The binder in this study covered a broad surface of a KH domain-containing protein from Candidatus Saccharibacteria. That surface took in strands bearing charged side chains, a glycine-rich loop with its neighboring helices, and a partly hydrophobic helix near the C terminus.

Target sequence: MERENRGPQLILSRGNEAFVEYLFRQEVPELETGAVEIKAIAREAGRRTKLAVASAVPGVDPVGTFVGGHGTRVQAVMNEIGDQEKIDIVTYDESVEQFIKNALSPAEILKVEISAKEKRAKVFVSEDQQSIAIGRGGQNVRLASRLTGYELDIEQGTPATQKADKPKKNIEDSLFSAIEESGEE

Starting binder, a 68-residue minibinder: QPYNFEPNFKDFKGFIEFMRELFRRYKKAKNEEDKQDYLFDILLYYKMFYKFYDRKELKKELRKLIKQ

A model of the two together, with the target as the first chain:
């Protein structure tokens, strides 16, 4: 709870990122040993939290560690926060491009163009993924931007730009495409 | 209150029942914004949890939910 530089008044709140971090520290002993790490948190209390996690141990899946076997760890945190707030746990990556792709989960990203000096990125998605990448009221892209520290511009990608009549993906294709893109891990 | 019906994620049946309710709400949603919000959550929970279950059985059950 001492991550905040607090002025003349110390205020602890269930509505900030520190509360979410505290709850995960109770559920994930690997945080205490340093085997895994929370790299960033972005939260809109009552709506959604994004959590970027990393492993210090080769071969360990940090997302799986925070989710817990069959989701028991993340479920315990969600129960304490309130079941209307959703938690999206993503992998941190030292590659800014890959971290931005991970941060925009569950959207499928075609390409990311980084402007590192300006802390900006153009993010290319297919037409059927644009709504998912942006999220309700812009929530997904806003949380991903806070999580990564980059201003993110979502643009329709090359397939949609090159061909106006591309067939829309149905929900089955969207679900099972996600497996194929991340299924090696 | 989409999650007040959450049984236990500890087993596959509990996860599928949770996903069933999300799909039900998705199909029943009155406006496009709510419909997309449920779709977002369906995709999110699939992506977070798929590694914990047999993938052929998971796909089979999710195909049933997509149809009805």
């Amino acid at each position: 709870m001492e991550r905040e530089n607090r002025g003349p008044q110390l205020i602890l709140s269930r509505g900030n990122e520190a509360f979410v971090e505290y709850l995960f520290r109770q559920e994930v002993p690997e945080l205490e040993t340093g085997a895994v790490e929370i790299k960033a948190i972005a939260r809109e209390a009552g709506r959604r939290t994004k959590l970027a996690v990393a492993s210090a141990v080769p071969g360990v899946d940090p997302v799986g560690t925070f989710v817990g076997g069959h989701g028991t760890r993340v479920q315990a945190v969600m129960n304490e926060i309130g079941d209307q707030e959703k938690i999206d746990i993503v992998t941190y990556d030292e590659s800014v491009e890959q971290f931005i792709k991970n941060a925009l989960s569950p959207a499928e990203i075609l390409k990311v163009e980084i402007s590192a000096k300006e802390k900006r990125a153009k993010v290319f998605v297919s037409e059927d993924q644009q709504s998912i990448a942006i999220g309700r009221g812009g929530q997904n892209v806003r949380l991903a931007s806070r999580l990564t520290g980059y201003e993110l511009d979502i643009e329709q990608g090359t397939p949609a730009t090159q061909k106006a009549d591309k067939p829309k993906k149905n929900i089955e294709d969207s679900l099972f495409s996600a497996i194929e893109e991340s299924g090696e891990e | 209150q989409p999650y007040n019906f959450e049984p236990n994620f500890k087993d596959f049946k509990g996860f599928i029942e949770f996903m069933r309710e999300l799909f039900r709400r998705y199909k029943k949603a009155k406006n496009e914004e709510d419909k997309q919000d449920y779709l977002f959550d369906i995709l999110l929970y699939y992506k977070m949890f798929y590694k914990f279950y047999d993938r052929k059985e998971l796909k089979k059950e999710l195909r049933k939910l997509i149809k009805q």

The binder's second helix supplied most of the interface, running from target R136 past R48, K86 and D88 to the loop at G68–G71. Its N-terminal loop lay by target Q75, and its third helix met the target helix containing I171 and F176.

All structures and binding effects described here came from a structure prediction model, not from laboratory tests. Each mutant was built on the current lead, the best design up to that point, and compared with it. Replacements always refer to the binder.

## Mutant 1: F40D, D41Y

F40D and D41Y, in the second helix, were predicted to diminish binding sharply. F40 had rested against target R48, P106, I132 and N140, whereas the small aspartate reached only I132. Tyrosine at 41 hydrogen-bonded to the backbone of target D83 but gave up the salt bridges to R48 and K86. Either lost bulk or lost charge pairing could explain the drop, and the starting design remained the lead.

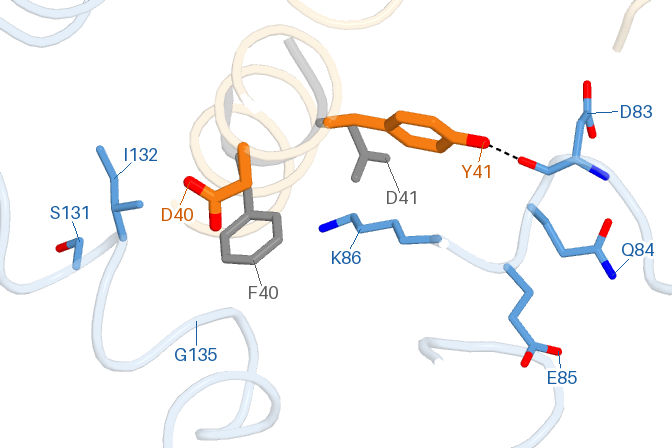
F40D and D41Y near target D83, K86 and I132, with old side chains gray, new ones orange and target residues blue. These views use one predicted model apiece and draw its polar contacts as dashes; the text follows the consensus of the predictions, so the two can differ.

## Mutant 2: N8L, D34E, F49L, R55I

The predicted effect of N8L, D34E, F49L and R55I was negative. L8 gained contact with target Q75, but E34 lost the salt bridge to target R136, and L49 only grazed V67 and G71. In the third helix, I55 leaned on target S182, unable to make arginine's hydrogen bond to the G183 backbone. The polar losses may have outweighed the gains, and the mutant was dropped.

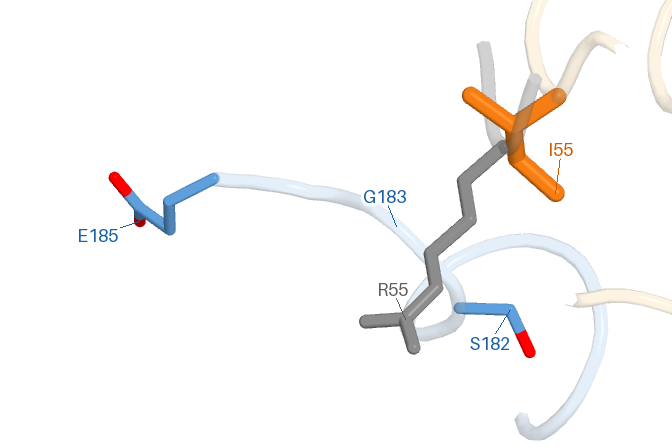
R55I beside target S182, G183 and E185.

## Mutant 3: L43F, Y50E

Predicted affinity decreased with L43F and Y50E, both in the second helix. F43 touched the same target residues as leucine had: P106, I132, S174 and L175. E50 made no lasting contact, where tyrosine had covered target I179 and hydrogen-bonded to S182. That loss was the more visible cost, though the larger ring at 43 may also have fitted poorly. Neither replacement was kept.

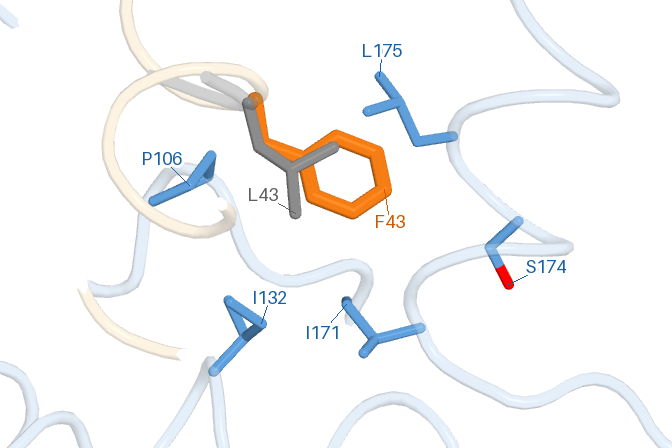
L43F among target P106, I132, S174 and L175.

## Mutant 4: F9M, K10R, L43Y, Y46R

Together, F9M, K10R, L43Y and Y46R were predicted to be very harmful. The binder's loop lost the backbone hydrogen bonds from position 9 to target Q75 and from 10 to H70. Y43 no longer reached target S174. R46 hydrogen-bonded to target S182 but left L175 and F176, hydrophobic residues that probably suited the tyrosine ring better. With several regions disturbed, no single cause stood out, and the lead was unchanged.

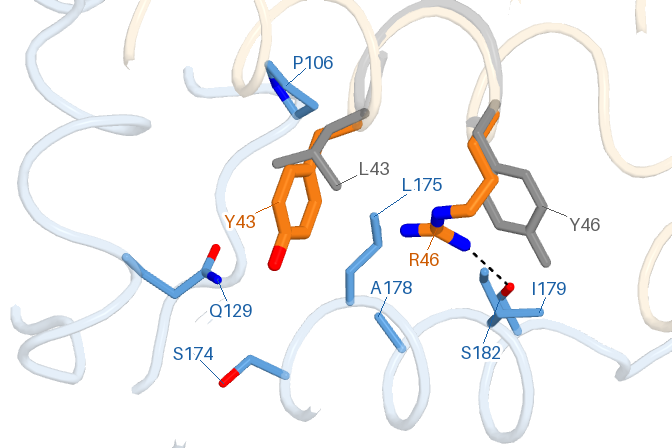
L43Y and Y46R with target P106, L175, I179 and S182.

## Mutant 5: Y3F, D37E, L39A, K47N

Y3F, D37E, L39A and K47N had a negative predicted effect. E37 kept the salt bridge to target R136 and added one to R47. However, F3 in the loop lost touch with target K86, and the short A39 retained I171 but not I132. Position 47 had little contact either way. Reduced packing plausibly outweighed the added charge pair, and the set was discarded.

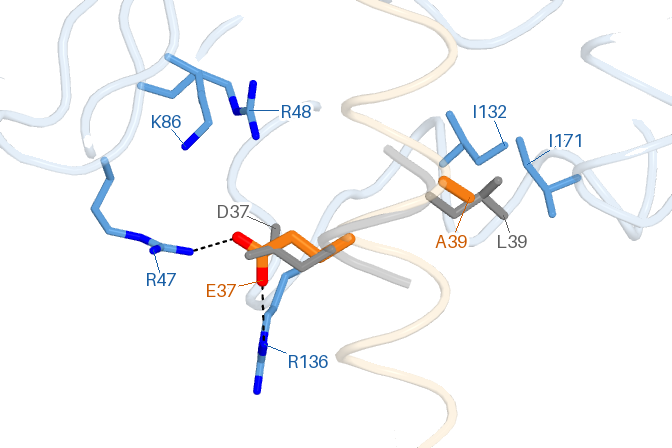
D37E and L39A near target R47, I132, R136 and I171.

## Mutant 6: Q36I, L44M

Q36I and L44M, in the second helix, were predicted to boost binding. Q36 had only brushed the target, while isoleucine settled against S131. Methionine lay against target D88, as leucine had. Elsewhere, binder F23 and I66 gained contact with target L175, although F9 lost its hydrogen bond to Q75. Closer nonpolar packing may explain the gain, but neither replacement was tested alone. This mutant became the current lead.

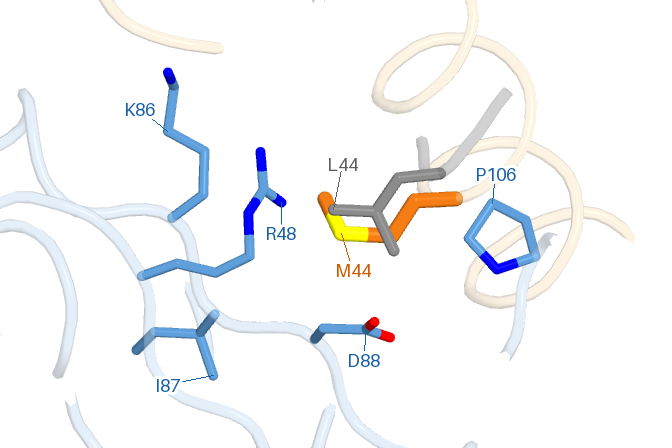
L44M beside target R48, D88 and P106.

## Mutant 7: D41S, K51E

Predicted affinity fell steeply with D41S and K51E. Serine, short and neutral, could not maintain the salt bridges to target R48 and K86. Farther along the helix, K51 had paired with target D61, and glutamate put like charges together there. Both replacements undid complementary charges, the likely reason for so large a loss, and both were rejected.

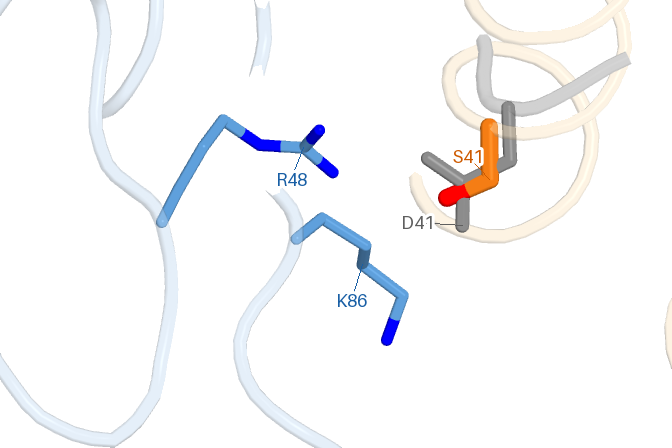
D41S facing target R48 and K86.

## Mutant 8: E6K, F49L

E6K and F49L were predicted to be harmless, leaving binding about the same. Lysine removed a negative charge from the binder's loop near target D83, but made almost no contact itself. L49 kept target V67 while losing G71, suggesting that this spot did not require an aromatic ring. The current lead stayed in place.

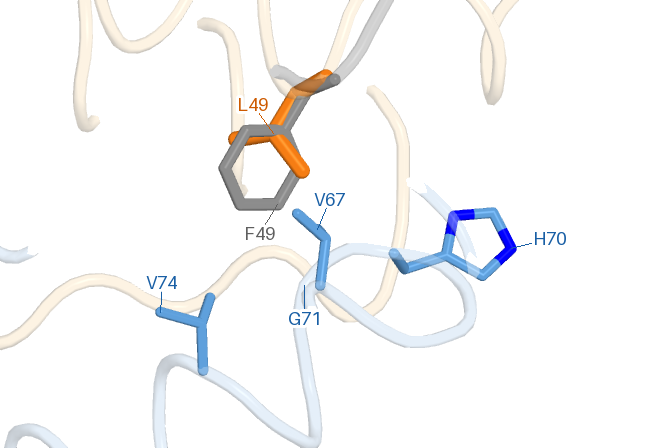
F49L near target V67, H70 and G71.

## Mutant 9: D37E, Y50K

The predicted effect of D37E and Y50K was neutral. E37 still lay against target R136, but its salt bridging moved to R48 and K86. K50 hydrogen-bonded to target S182, which tyrosine had scarcely touched in this lead, while binder R55 lost its bond to G183. These looked like even trades, and neither replacement was carried forward.

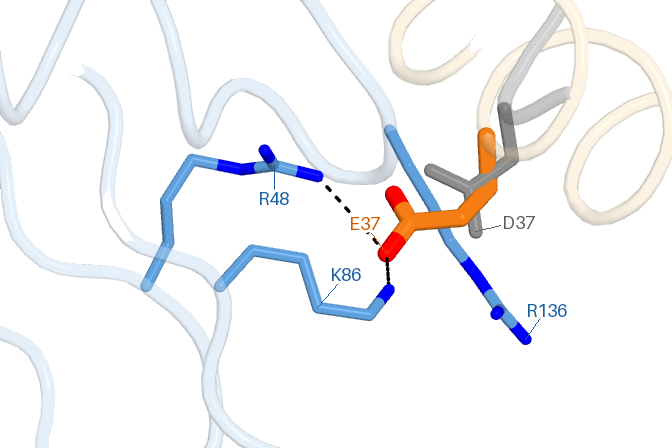
D37E among target R48, K86 and R136.

## Mutant 10: F49Q, F52Y

At the end of the second helix, F49Q and F52Y were predicted to diminish binding. Both phenylalanines had touched target V67, and both new residues left it and met H70 instead. Y52 gained a hydrogen bond to the target's G68 backbone, but binder M48 lost contact with D88 and I89. Thinner hydrophobic cover across this patch was a plausible cause, and the mutant was set aside.

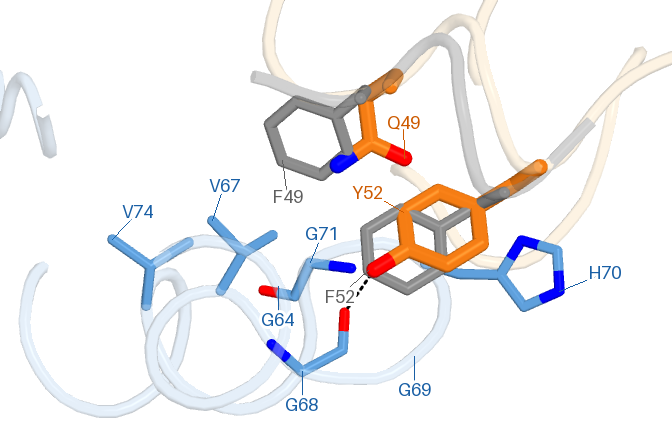
F49Q and F52Y by target V67, G68, G69 and H70.

## Mutant 11: D34K, Y45E

D34K and Y45E were predicted to be harmful. Lysine at 34 ended the salt bridge with target R136, as expected when a positive side chain faces another. Y45 had been in light contact with target M78 and K86, and glutamate found no steady partner. The broken charge pair offered the simplest explanation, though it was not isolated. The current lead was retained.

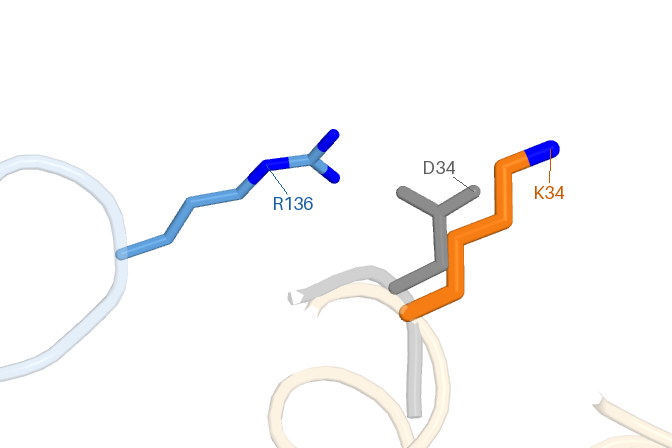
D34K next to target R136.

## Mutant 12: F52Q, Y53W

Predicted affinity held roughly steady with F52Q and Y53W. Glutamine gave up phenylalanine's packing along target G64 to G69 but hydrogen-bonded to the backbone of G68 and H70. Glycine-rich loops leave their backbone accessible, so polar bonds may have compensated. In the following binder loop, W53 only skimmed target H70, like tyrosine before it. The pair was not adopted.

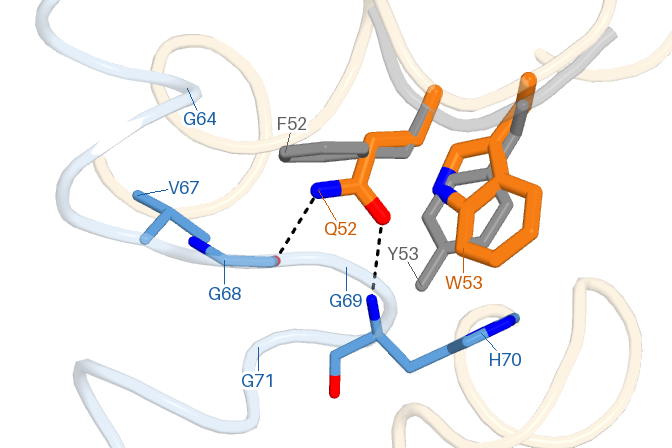
F52Q and Y53W along target G64, V67, G68 and H70.

## Mutant 13: F49M, I66N

F49M and I66N made little difference to predicted binding. M49 kept target G71 and exchanged V67 for H70. Near the binder's C terminus, N66 largely withdrew from target L175 and F176, which isoleucine had covered. That hydrophobic contact was apparently dispensable, unless methionine offset its loss. The lead did not change.

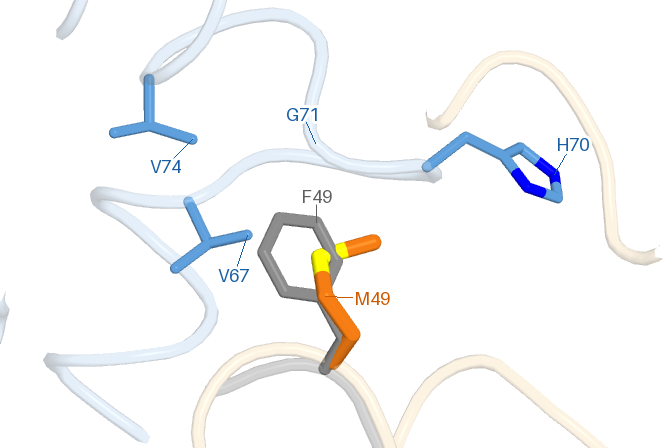
M49 replacing F49 near target V67, H70 and G71.

## Mutant 14: M48L, I66H

M48L and I66H were predicted to be neither helpful nor harmful. L48 preserved the hydrophobic contacts with target V67 and I89, losing D88. H66 stayed against target F176 and swapped L175 for E172. Both positions seemed to tolerate some variation, but with no gain the current lead was kept.

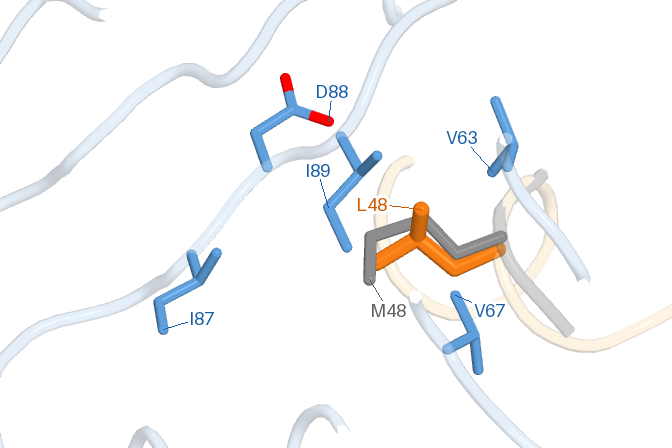
M48L beside target V67, D88 and I89.

## Mutant 15: F5I, F9L, F40H, F49L

The predicted effect of F5I, F9L, F40H and F49L was positive. In the binder's loop, I5 made a backbone hydrogen bond to target K86 where F5 had no steady contact, and L9 restored the backbone bond to Q75. H40 kept phenylalanine's packing against target R48, P106 and N140 while adding hydrogen bonds to R48 and D88. A ring that can both donate and accept hydrogen bonds plausibly suited this charged site.

L49 held target V67 but not G71, and binder D41 lost its salt bridge to K86 while keeping R48. No replacement could be credited alone, and all four entered the new lead.

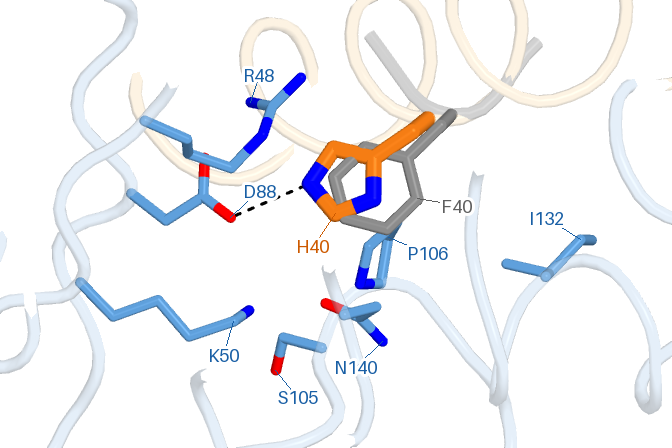
F40H among target R48, D88, P106 and N140.

## Mutant 16: Y3K, F52L

Y3K and F52L lowered predicted affinity. Position 3 went from slight contact with target Q84 to nothing steady. F52 had spread across target G64, V67, G68, G69 and H70, whereas leucine touched only H70. Leucine offers neither a broad ring nor glutamine's polar tip, which may explain why it fared poorly here. The current lead stood.

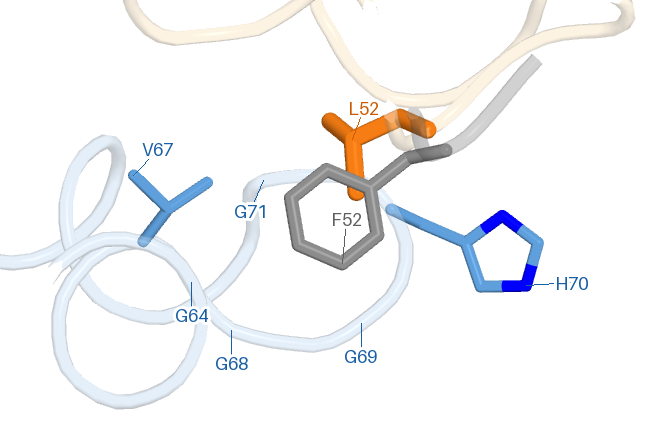
F52L beside target G64, V67 and the G68–G71 loop.

## Mutant 17: L43I, M44L, Y50W, R55E

The combination of L43I, M44L, Y50W and R55E was predicted to be harmful. I43 lost target L175, and L44 kept D88 without methionine's reach to S105 and P106. W50 rested on target S182 as tyrosine had. E55 lost arginine's hydrogen bonds to the backbone of target E184 and E185, and brought negative charge toward that acidic tail. These losses probably added up, and the mutant was dropped.

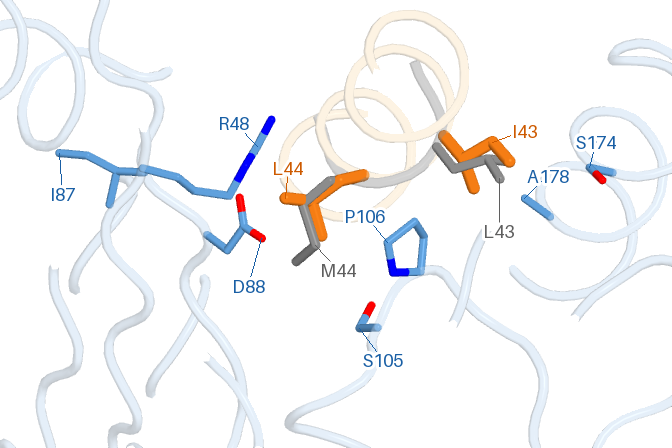
L43I and M44L near target D88, S105 and P106.

## Mutant 18: L9N, D37P

L9N and D37P were predicted to diminish binding greatly. The binder shifted on the target, and neither new residue made a steady contact. L9 had held target Q75, while D37 had formed a salt bridge with R48 and lain against R136. Proline removes that charge and lacks the backbone NH used in helical hydrogen bonding, so it may also have distorted the second helix. Neither replacement was kept.

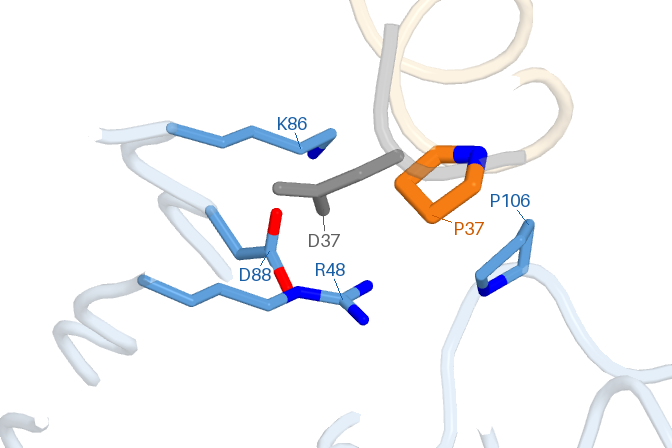
D37P near target R48, K86 and D88, with the old binder laid onto the new pose.

## The best design

Mutant 15 was the overall best, carrying F5I, F9L, Q36I, F40H, L44M and F49L. Its interface was modelled with confidence, and its predicted binding was far better than the starting design's.

Final sequence: QPYNIEPNLKDFKGFIEFMRELFRRYKKAKNEEDKIDYLHDILMYYKMLYKFYDRKELKKELRKLIKQ

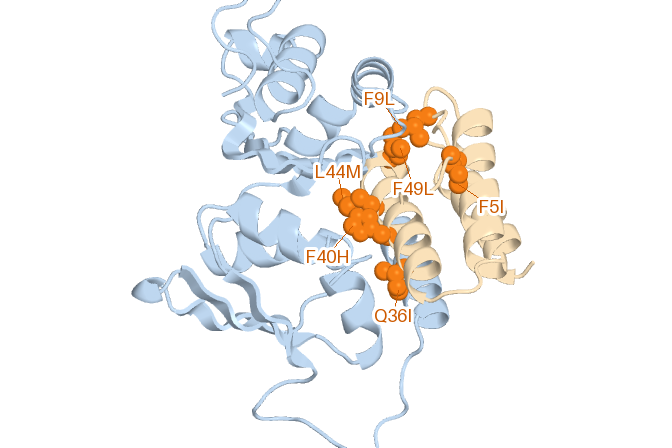
The final complex, with the target pale blue, the binder pale orange and side chains that differ from the start as orange spheres.

## What this target wants from a binder

Every mutant combined replacements, so single-position preferences remain inferences. The predictions favored a second helix with matching charges: acidic residues at binder positions 34, 37 and 41 facing target R136 and R48, and lysine at 51 facing D61. Aspartate suited 34 and 41, while 37 appeared to accept glutamate too.

Between those charges, the predictions favored histidine at 40 for target R48 and D88, and nonpolar side chains at 36, 39, 43, 44 and 48, particularly leucine at 43 and methionine at 44 near target P106. Position 52 did best with phenylalanine or, alongside Y53W, glutamine against the glycine-rich loop. At the edges, the best model had I5 and L9 bonding through their backbones to target K86 and Q75, and R55 holding the acidic tail. Binder positions 49 and 66 were more forgiving.

The predictions argued against removing the charge at 41, reversing it at 34, 51 or 55, shrinking 40 to aspartate, loosening the loop from target Q75, or placing proline in the main binding helix.